The target is the peptidase A2 domain-containing protein of Arachis hypogaea.

Target sequence: MSHLCPLYITTTLSGIKVNNILIDGGAAISLLPERMLIKVGKHPNDLIPRNIAVTDFNGTSTPARGLVTLTVKVGSSERNTVFVVVPSRASYNALLGRDWIHGVGAAFYCASECSSMDKRW

Starting antibody Fv, numbered sequentially along each chain: VH: QVQLVQSGAEVKKPGASVKVSCKASGYTFTDYTINWVRQAPGQGLEWMGWINPRSGDTDYAQKVQGRVTMTADTSTSTAYMDLRSLRSDDTAVYYCARKDQGGSGYTMAVWGQGTTVTVSS VL: DIVMTQTPLSLSVTPGQPASISCKSSQSLELQYGITLLYWYLQKPGQPPQLLIYEATNRASGVPDRFSGSGSGTDFTLKISRVEAEDVGIYYCMQNVEGPRTFGQGTKVEIK

Folding the sequences together gives this model.
Amino acid sequence: MSHLCPLYITTTLSGIKVNNILIDGGAAISLLPERMLIKVGKHPNDLIPRNIAVTDFNGTSTPARGLVTLTVKVGSSERNTVFVVVPSRASYNALLGRDWIHGVGAAFYCASECSSMDKRW
Amino acid sequence: QVQLVQSGAEVKKPGASVKVSCKASGYTFTDYTINWVRQAPGQGLEWMGWINPRSGDTDYAQKVQGRVTMTADTSTSTAYMDLRSLRSDDTAVYYCARKDQGGSGYTMAVWGQGTTVTVSS
Amino acid sequence: DIVMTQTPLSLSVTPGQPASISCKSSQSLELQYGITLLYWYLQKPGQPPQLLIYEATNRASGVPDRFSGSGSGTDFTLKISRVEAEDVGIYYCMQNVEGPRTFGQGTKVEIK
């Protein structure tokens, strides 16, 4: 069974260029590792507290630090997206899930060299 | 005290250019985007674009794309909006505005006093 | 572009009476987790715009409690429970979901 290859981009989050952004159609929500918060020009005081936990692929539940809204600019497209901020050990600098993909990201995701939305696994 | 102080009124002929300045004080200039909004006489507000002073990244409204350049001088904490090939329908008050600090949803909350630009033959 | 439509465009109010301004967007302004990127501004005569309400319902610092915002999705309302002379000006809604940022046409509020 073939797998979709990972799609990583470099784009602008709230005016700061960020590499290693994973676009993941298997994720319902968008994530920001806590270590990235200062790097995208946000402060802990910008977090909106919520009682949310994120479950990783190992089944481990990690409480979120809060929510932050970041402006995601890809090409000429600019849209604000809510990110769940988590204490993450992941190698990606941000994850864009279906909340972003189904908004302004669909054309970019479908046109990527890696896969189309019609490829099911 | 966070302040944005703009340059004085300008009278221009069609085809000329205008460069409006916006001097920031009372905060770390490179931490916040500067937005530009204009208002034609007797009309509503029209967003023109923004600049991130740290990165120099910009985004322009399509109506002014190709005629506008937004820049920032971090050594003087001053943002500039340069509008070229002026037309009579560019007659407006031009405002700079900064996003609010912390928690208020990334909106324009601190505004300059406005700069009247009159384009007449 | 997201189109913002305000009604009415003009409102003449007896002092002390309520006022209500409607704003409708061409697309939903809802993000996840109940976050709504709808904003209300007041522009008093001869002044720059000032923020009144952020994220549909939250009063900005220093804004009197006679101002309240409500609504969700595509339909939003600004209410002034008792209009005072200092409330005269043009009220604008604005969306901050995507670029370009767009404003409603404005609602002029005057004292009768």
């Amino acid at each position: 069974m073939s797998h979709l290859c990972p799609l990583y981009i470099t784009t602008t989050l709230s005016g700061i260029k960020v590499n290693n952004i994973l676009i993941d159609g298997g994720a319902a929500i968008s994530l920001l590792p806590e270590r990235m918060l200062i790097k995208v020009g946000k402060h802990p005081n910008d977090l909106i507290p919520r009682n949310i936990a994120v479950t990783d692929f190992n089944g481990t539940s990690t409480p979120a630090r809060g929510l932050v809204t970041l402006t995601v600019k890809v090409g000429s497209s600019e849209r604000n997206t809510v990110f769940v901020v988590v204490p993450s050990r992941a190698s990606y600098n941000a994850l864009l899930g279906r909340d972003w993909i189904h908004g302004v990201g669909a054309a970019f995701y479908c046109a990527s060299e890696c896969s189309s939305m019609d490829k099911r696994w | 005290q966070v302040q944005l102080v703009q340059s004085g009124a300008e009278v221009k002929k069609p085809g000329a250019s205008v460069k409006v300045s916006c001097k920031a004080s009372g905060y770390t200039f490179t931490d916040y985007t500067i937005n530009w909004v204009r208002q034609a006489p007797g009309q509503g507000l029209e967003w023109m674009g923004w600049i991130n002073p740290r990165s120099g990244d910009t985004d322009y409204a399509q109506k002014v794309q190709g005629r506008v350049t937004m820049t920032a001088d971090t050594s003087t904490s001053t943002a500039y909006m340069d509008l070229r090939s002026l037309r009579s329908d560019d007659t407006a008050v031009y405002y700079c505005a900064r996003k609010d600090q912390g928690g208020s949803g990334y909106t324009m909350a601190v505004w300059g006093q406005g700069t009247t630009v009159t384009v007449s033959s | 572009d997201i189109v913002m439509t305000q009604t009415p465009l003009s409102l003449s109010v007896t002092p002390g009476q309520p006022a209500s301004i409607s704003c409708k967007s061409s697309q939903s302004l809802e993000l996840q987790y109940g976050i709504t990127l709808l904003y209300w501004y007041l522009q008093k005569p001869g002044q720059p715009p000032q923020l009144l309400i952020y994220e549909a319902t939250n009063r900005a610092s220093g804004v009197p409690d006679r101002f309240s915002g409500s609504g969700s999705g595509t339909d939003f309302t600004l209410k002034i429970s008792r209009v005072e002379a200092e409330d005269v000006g043009i009220y604008y809604c604005m969306q901050n979901v995507e670029g370009p940022r767009t404003f409603g046409q404005g609602t002029k509020v005057e004292i009768k």

All structures and changes in binding described here are computed predictions, not measurements.

## Candidate 1: VL R101S

The VL R101S form of the binder is predicted to grip the target less tightly than the starting design, which serves as the first reference. In CDR-L3, R101 forms a salt bridge with target E78. Serine is short and uncharged, so loss of this pairing is a likely cause, although the mutant complex cannot be modelled reliably. R101 is retained.

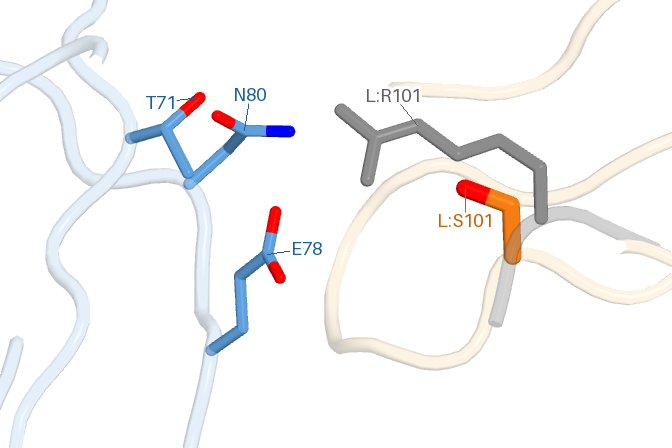
VL R101S beside target T71, E78 and N80, with the old side chain in gray, the new one in orange and target residues in blue. These views use one predicted model apiece and draw its polar contacts as dashes; a bond that most other predictions lack is treated as absent in the text.

## Candidate 2: VL N96A

Predicted binding strength for the VL N96A variant is lower than for the reference. This CDR-L3 residue hydrogen-bonds to target N80 through its backbone, and alanine preserves that bond. Elsewhere, VH D57 gains contact with target G15, and VH Y106 with target T71 and N80. The contacts do not explain the decline, and N96 stays.

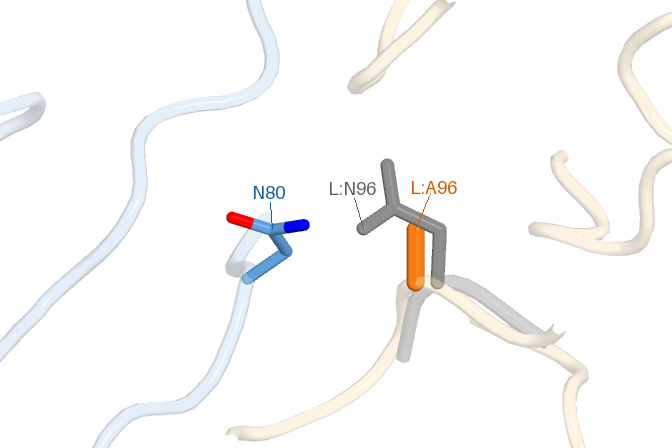
VL N96A next to target N80.

## Candidate 3: VH Y106T, VL L31V and VL Q32P

According to the structural model, combining VH Y106T, VL L31V and VL Q32P decreases binding to the target. In the reference, Y106 of CDR-H3 lies against target K42 and T69 and hydrogen-bonds to the T69 backbone. In CDR-L1, L31 contacts target N80 and V82, and Q32 contacts target D99. Shorter side chains may lose this packing, and proline may distort the loop, but the mutant's placement is uncertain and no single mutation can be blamed. None is kept.

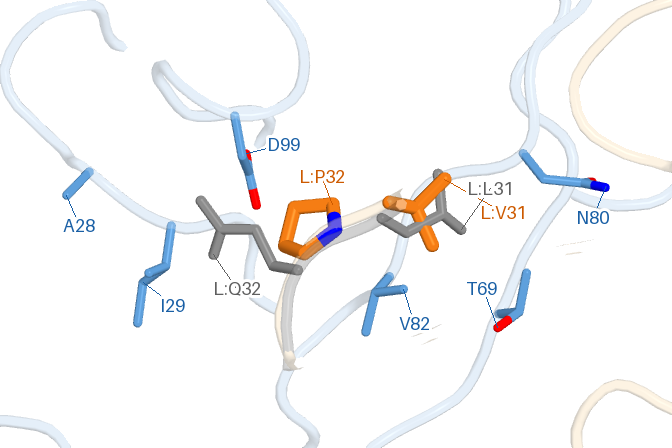
VL L31V and Q32P with nearby target residues, including N80, V82 and D99.

## Candidate 4: VL L31G

Per the model, VL L31G probably lowers affinity for the target by a large margin. Glycine removes the side chain that rests on target N80 and V82 and may also make CDR-L1 more flexible. No dependable structure is available to separate these explanations. The reference keeps its leucine.

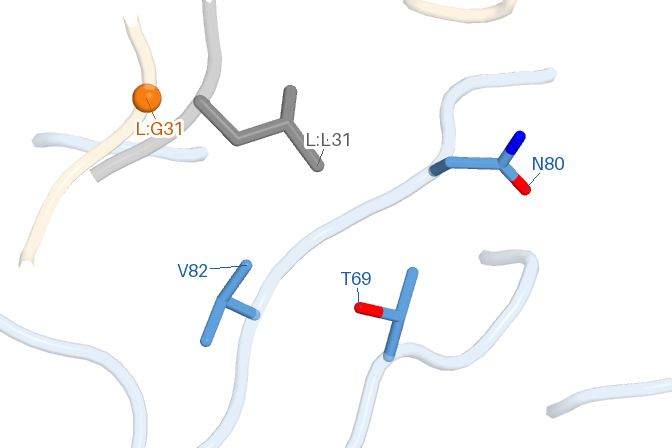
VL L31G near target T69, N80 and V82.

## Candidate 5: VH G102Y

For this binder, VH G102Y is predicted to be roughly binding-neutral. G102 in CDR-H3 only grazes target D46, and tyrosine finds no persistent partner on the target. The position appears to have room for a ring without profiting from it, and the reference is unchanged.

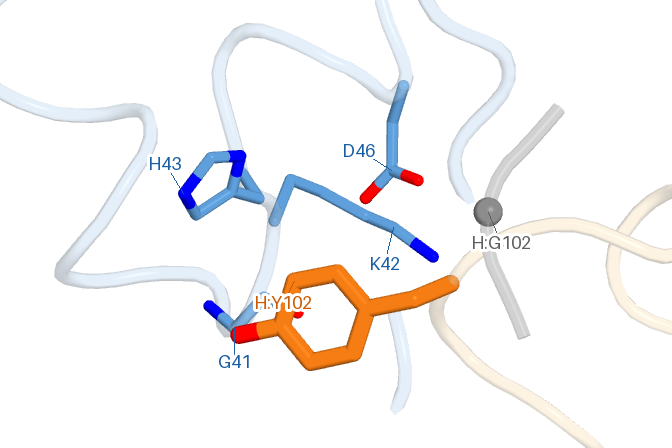
VH G102Y alongside target G41, K42, H43 and D46.

## Candidate 6: VL L37T

The VL L37T form is expected to hold the target less tightly than the reference. L37 in CDR-L1 packs against target N80, whereas the smaller, more polar threonine makes no lasting contact. Hydrogen bonds from VH W50, N52 and T58 to target E78, G15 and K73, respectively, also disappear, suggesting that the leucine helps seat the wider interface. L37 is retained.

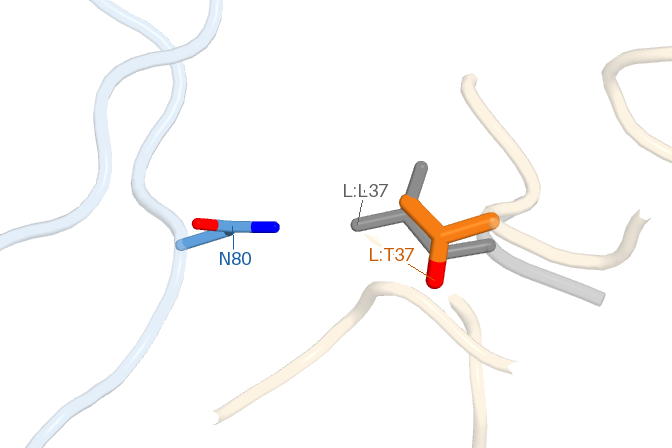
VL L37T beside target N80.

## Candidate 7: VL R101K

Computed binding strength for the VL R101K variant falls below that of the reference. Lysine keeps the positive charge that pairs with target E78, yet the model does not settle on a bound arrangement. Together with R101S, this suggests that the site needs arginine's reach or its branched hydrogen-bonding group as well as its charge. The mutation is dropped.

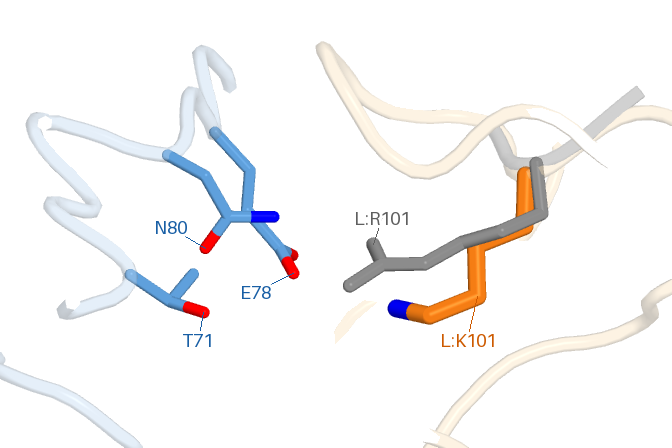
VL R101K with target T71, E78 and N80.

## Candidate 8: VH G102L, VL Y33W and VL L37P

According to the structural model, VH G102L, VL Y33W and VL L37P together greatly decrease binding. In the reference, Y33 of CDR-L1 sits against a hydrophobic patch of target I52, L67, V82 and V84, while its backbone hydrogen-bonds to target R50. Tryptophan may be too bulky there, and proline at VL 37 may disturb both the backbone and the contact with target N80. VH G102 has little contact to lose. With no reliable complex, the individual effects remain unresolved, and all three mutations are discarded.

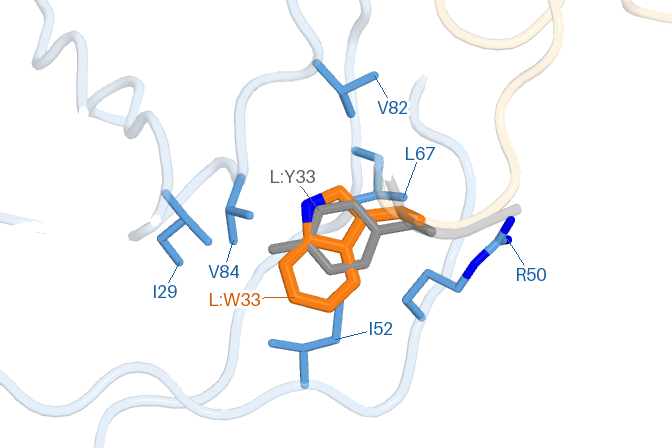
VL Y33W among target I29, R50, I52, L67, V82 and V84.

## Candidate 9: VL I35L

Per the model, VL I35L probably reduces affinity for the target. Leucine at this CDR-L1 position keeps the contacts with target I48 and V82 and adds target L67, but the binder shifts. Gains include a salt bridge between VL E55 and target R50, while VH W50 loses its hydrogen bond to target E78 and VH N52 leaves target G15. The altered branching may reseat the Fv at the expense of CDR-H2. I35 stays.

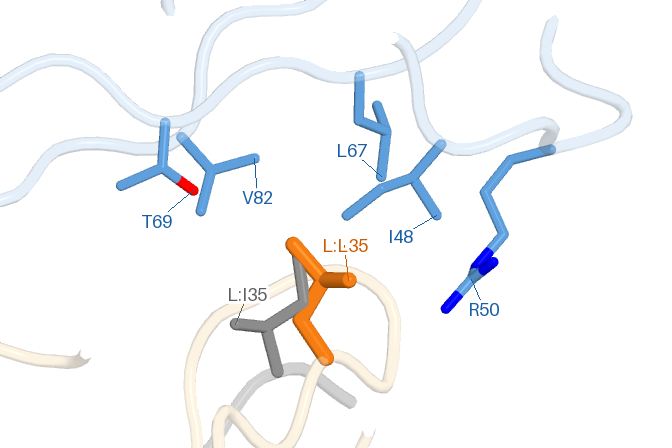
VL I35L near target I48, R50, L67, T69 and V82.

## Candidate 10: VH R54W

For this binder, VH R54W is predicted to hinder binding severely. R54 in CDR-H2 only brushes target I16, which does not account for so large an effect. A rigid indole may fit poorly where a flexible, charged side chain did, but the modelled complex is too uncertain to confirm this. R54 is retained.

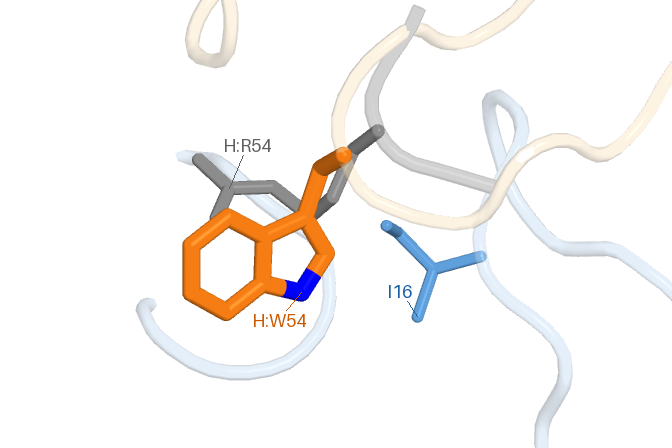
VH R54W next to target I16.

## Candidate 11: VH Y106D

The VH Y106D form is predicted to grip the target more tightly than the reference. Tyrosine's packing against target K42 and T69, and its hydrogen bond to the T69 backbone, give way to a salt bridge with K42. A complementary charge apparently serves this lysine better than an aromatic ring does. This candidate becomes the reference.

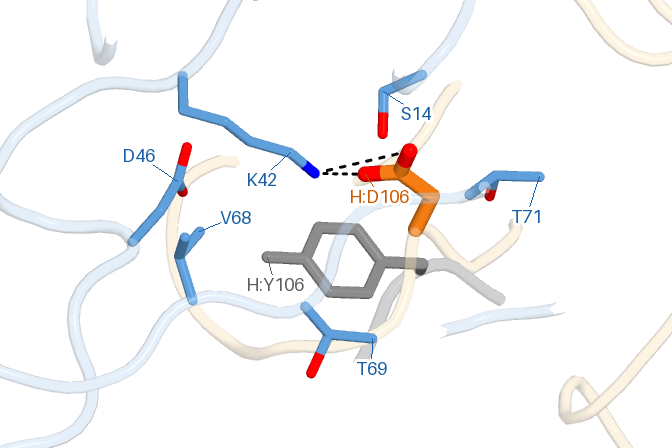
VH Y106D with surrounding target residues, including K42, T69 and T71.

## Candidate 12: VH Q101L, VH G105A and VL Y33F

Modelled binding strength for the variant carrying VH Q101L, VH G105A and VL Y33F is higher than for the reference. In CDR-H3, L101 gives up glutamine's marginal contacts with target H43, N45 and D46. A105 packs against target T69, which glycine scarcely reached, and neighbouring VH S104 gains a main-chain hydrogen bond with that residue.

VL F33 keeps tyrosine's contacts and adds target I29, although VL I35 loses some packing. Removing the hydroxyl plausibly suits the hydrophobic patch, but the gain cannot be assigned to any one mutation. All three join VH Y106D in the reference.

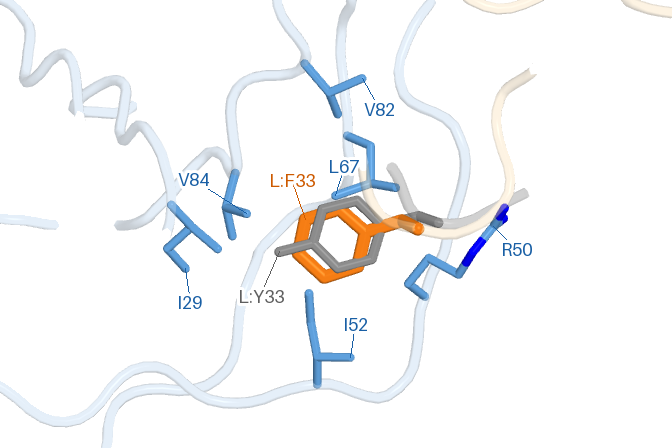
VL Y33F among target I29, R50, I52, L67, V82 and V84.

## Candidate 13: VH D59W

According to the structural model, VH D59W increases binding to the target. D59 in CDR-H2 contacts target K73 but places a negative charge near target E78. Tryptophan lies against both residues and hydrogen-bonds to the backbone of target S76. VH W50 also gains contact with target K73, and VL G99 a further hydrogen bond to target E78. Relief of repulsion and broader packing may both contribute. The mutation is carried forward.

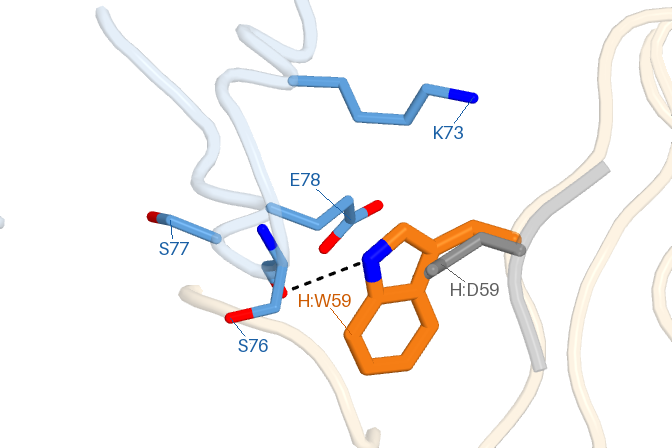
VH D59W beside target K73, S76, S77 and E78.

## Candidate 14: VL V97P

Per the model, VL V97P probably leaves affinity about the same. This CDR-L3 position binds target N80 backbone to backbone, and proline preserves the bond, which may explain the tolerance. VL L31 gains contact with target T81, VH W50 loses packing against target E78, and VH K99 no longer sits close to the like charge of target K42. The reference keeps V97.

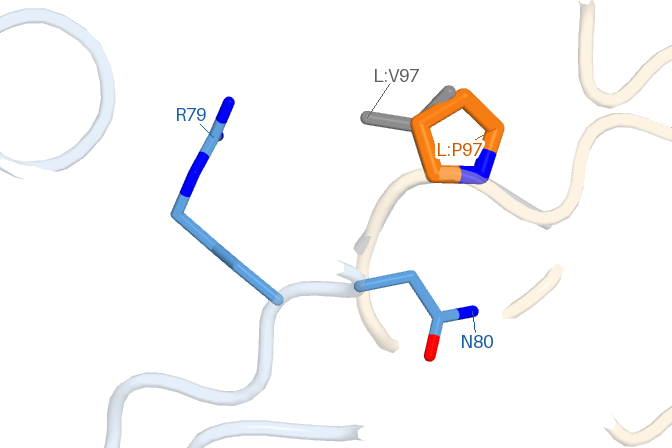
VL V97P with target R79 and N80.

## Final design and interface preferences

The best design is candidate 13, which carries VH D59W, Q101L, G105A and Y106D together with VL Y33F. It is predicted to bind far better than the starting Fv, through a confidently modelled interface.

Final sequence: VH: QVQLVQSGAEVKKPGASVKVSCKASGYTFTDYTINWVRQAPGQGLEWMGWINPRSGDTWYAQKVQGRVTMTADTSTSTAYMDLRSLRSDDTAVYYCARKDLGGSADTMAVWGQGTTVTVSS VL: DIVMTQTPLSLSVTPGQPASISCKSSQSLELQFGITLLYWYLQKPGQPPQLLIYEATNRASGVPDRFSGSGSGTDFTLKISRVEAEDVGIYYCMQNVEGPRTFGQGTKVEIK

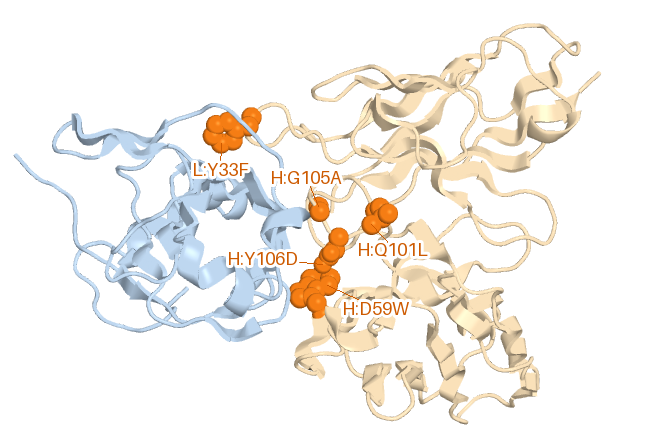
The final complex, with the target in pale blue, the binder in pale orange and side chains that differ from the start as orange spheres.

Around target K73 and E78, the predictions favor arginine at VL 101 and tryptophan at VH 59, alongside VH W50. The backbone of VL 96, 97 and 99 hydrogen-bonds to the target strand from E78 to N80, and VL E98 pairs with target R79. Target K42 favors aspartate at VH 106. The hydrophobic patch and adjoining target N80 are best served by VL L31, I35 and L37 with an aromatic ring at VL 33, where phenylalanine is supported only in combination with VH L101 and A105.

The predictions disfavor an acidic residue at VH 59, tryptophan at VH 54, alanine at VL 96 and trimming of the CDR-L1 leucines. Even the conservative exchanges VL R101K and I35L are expected to weaken binding.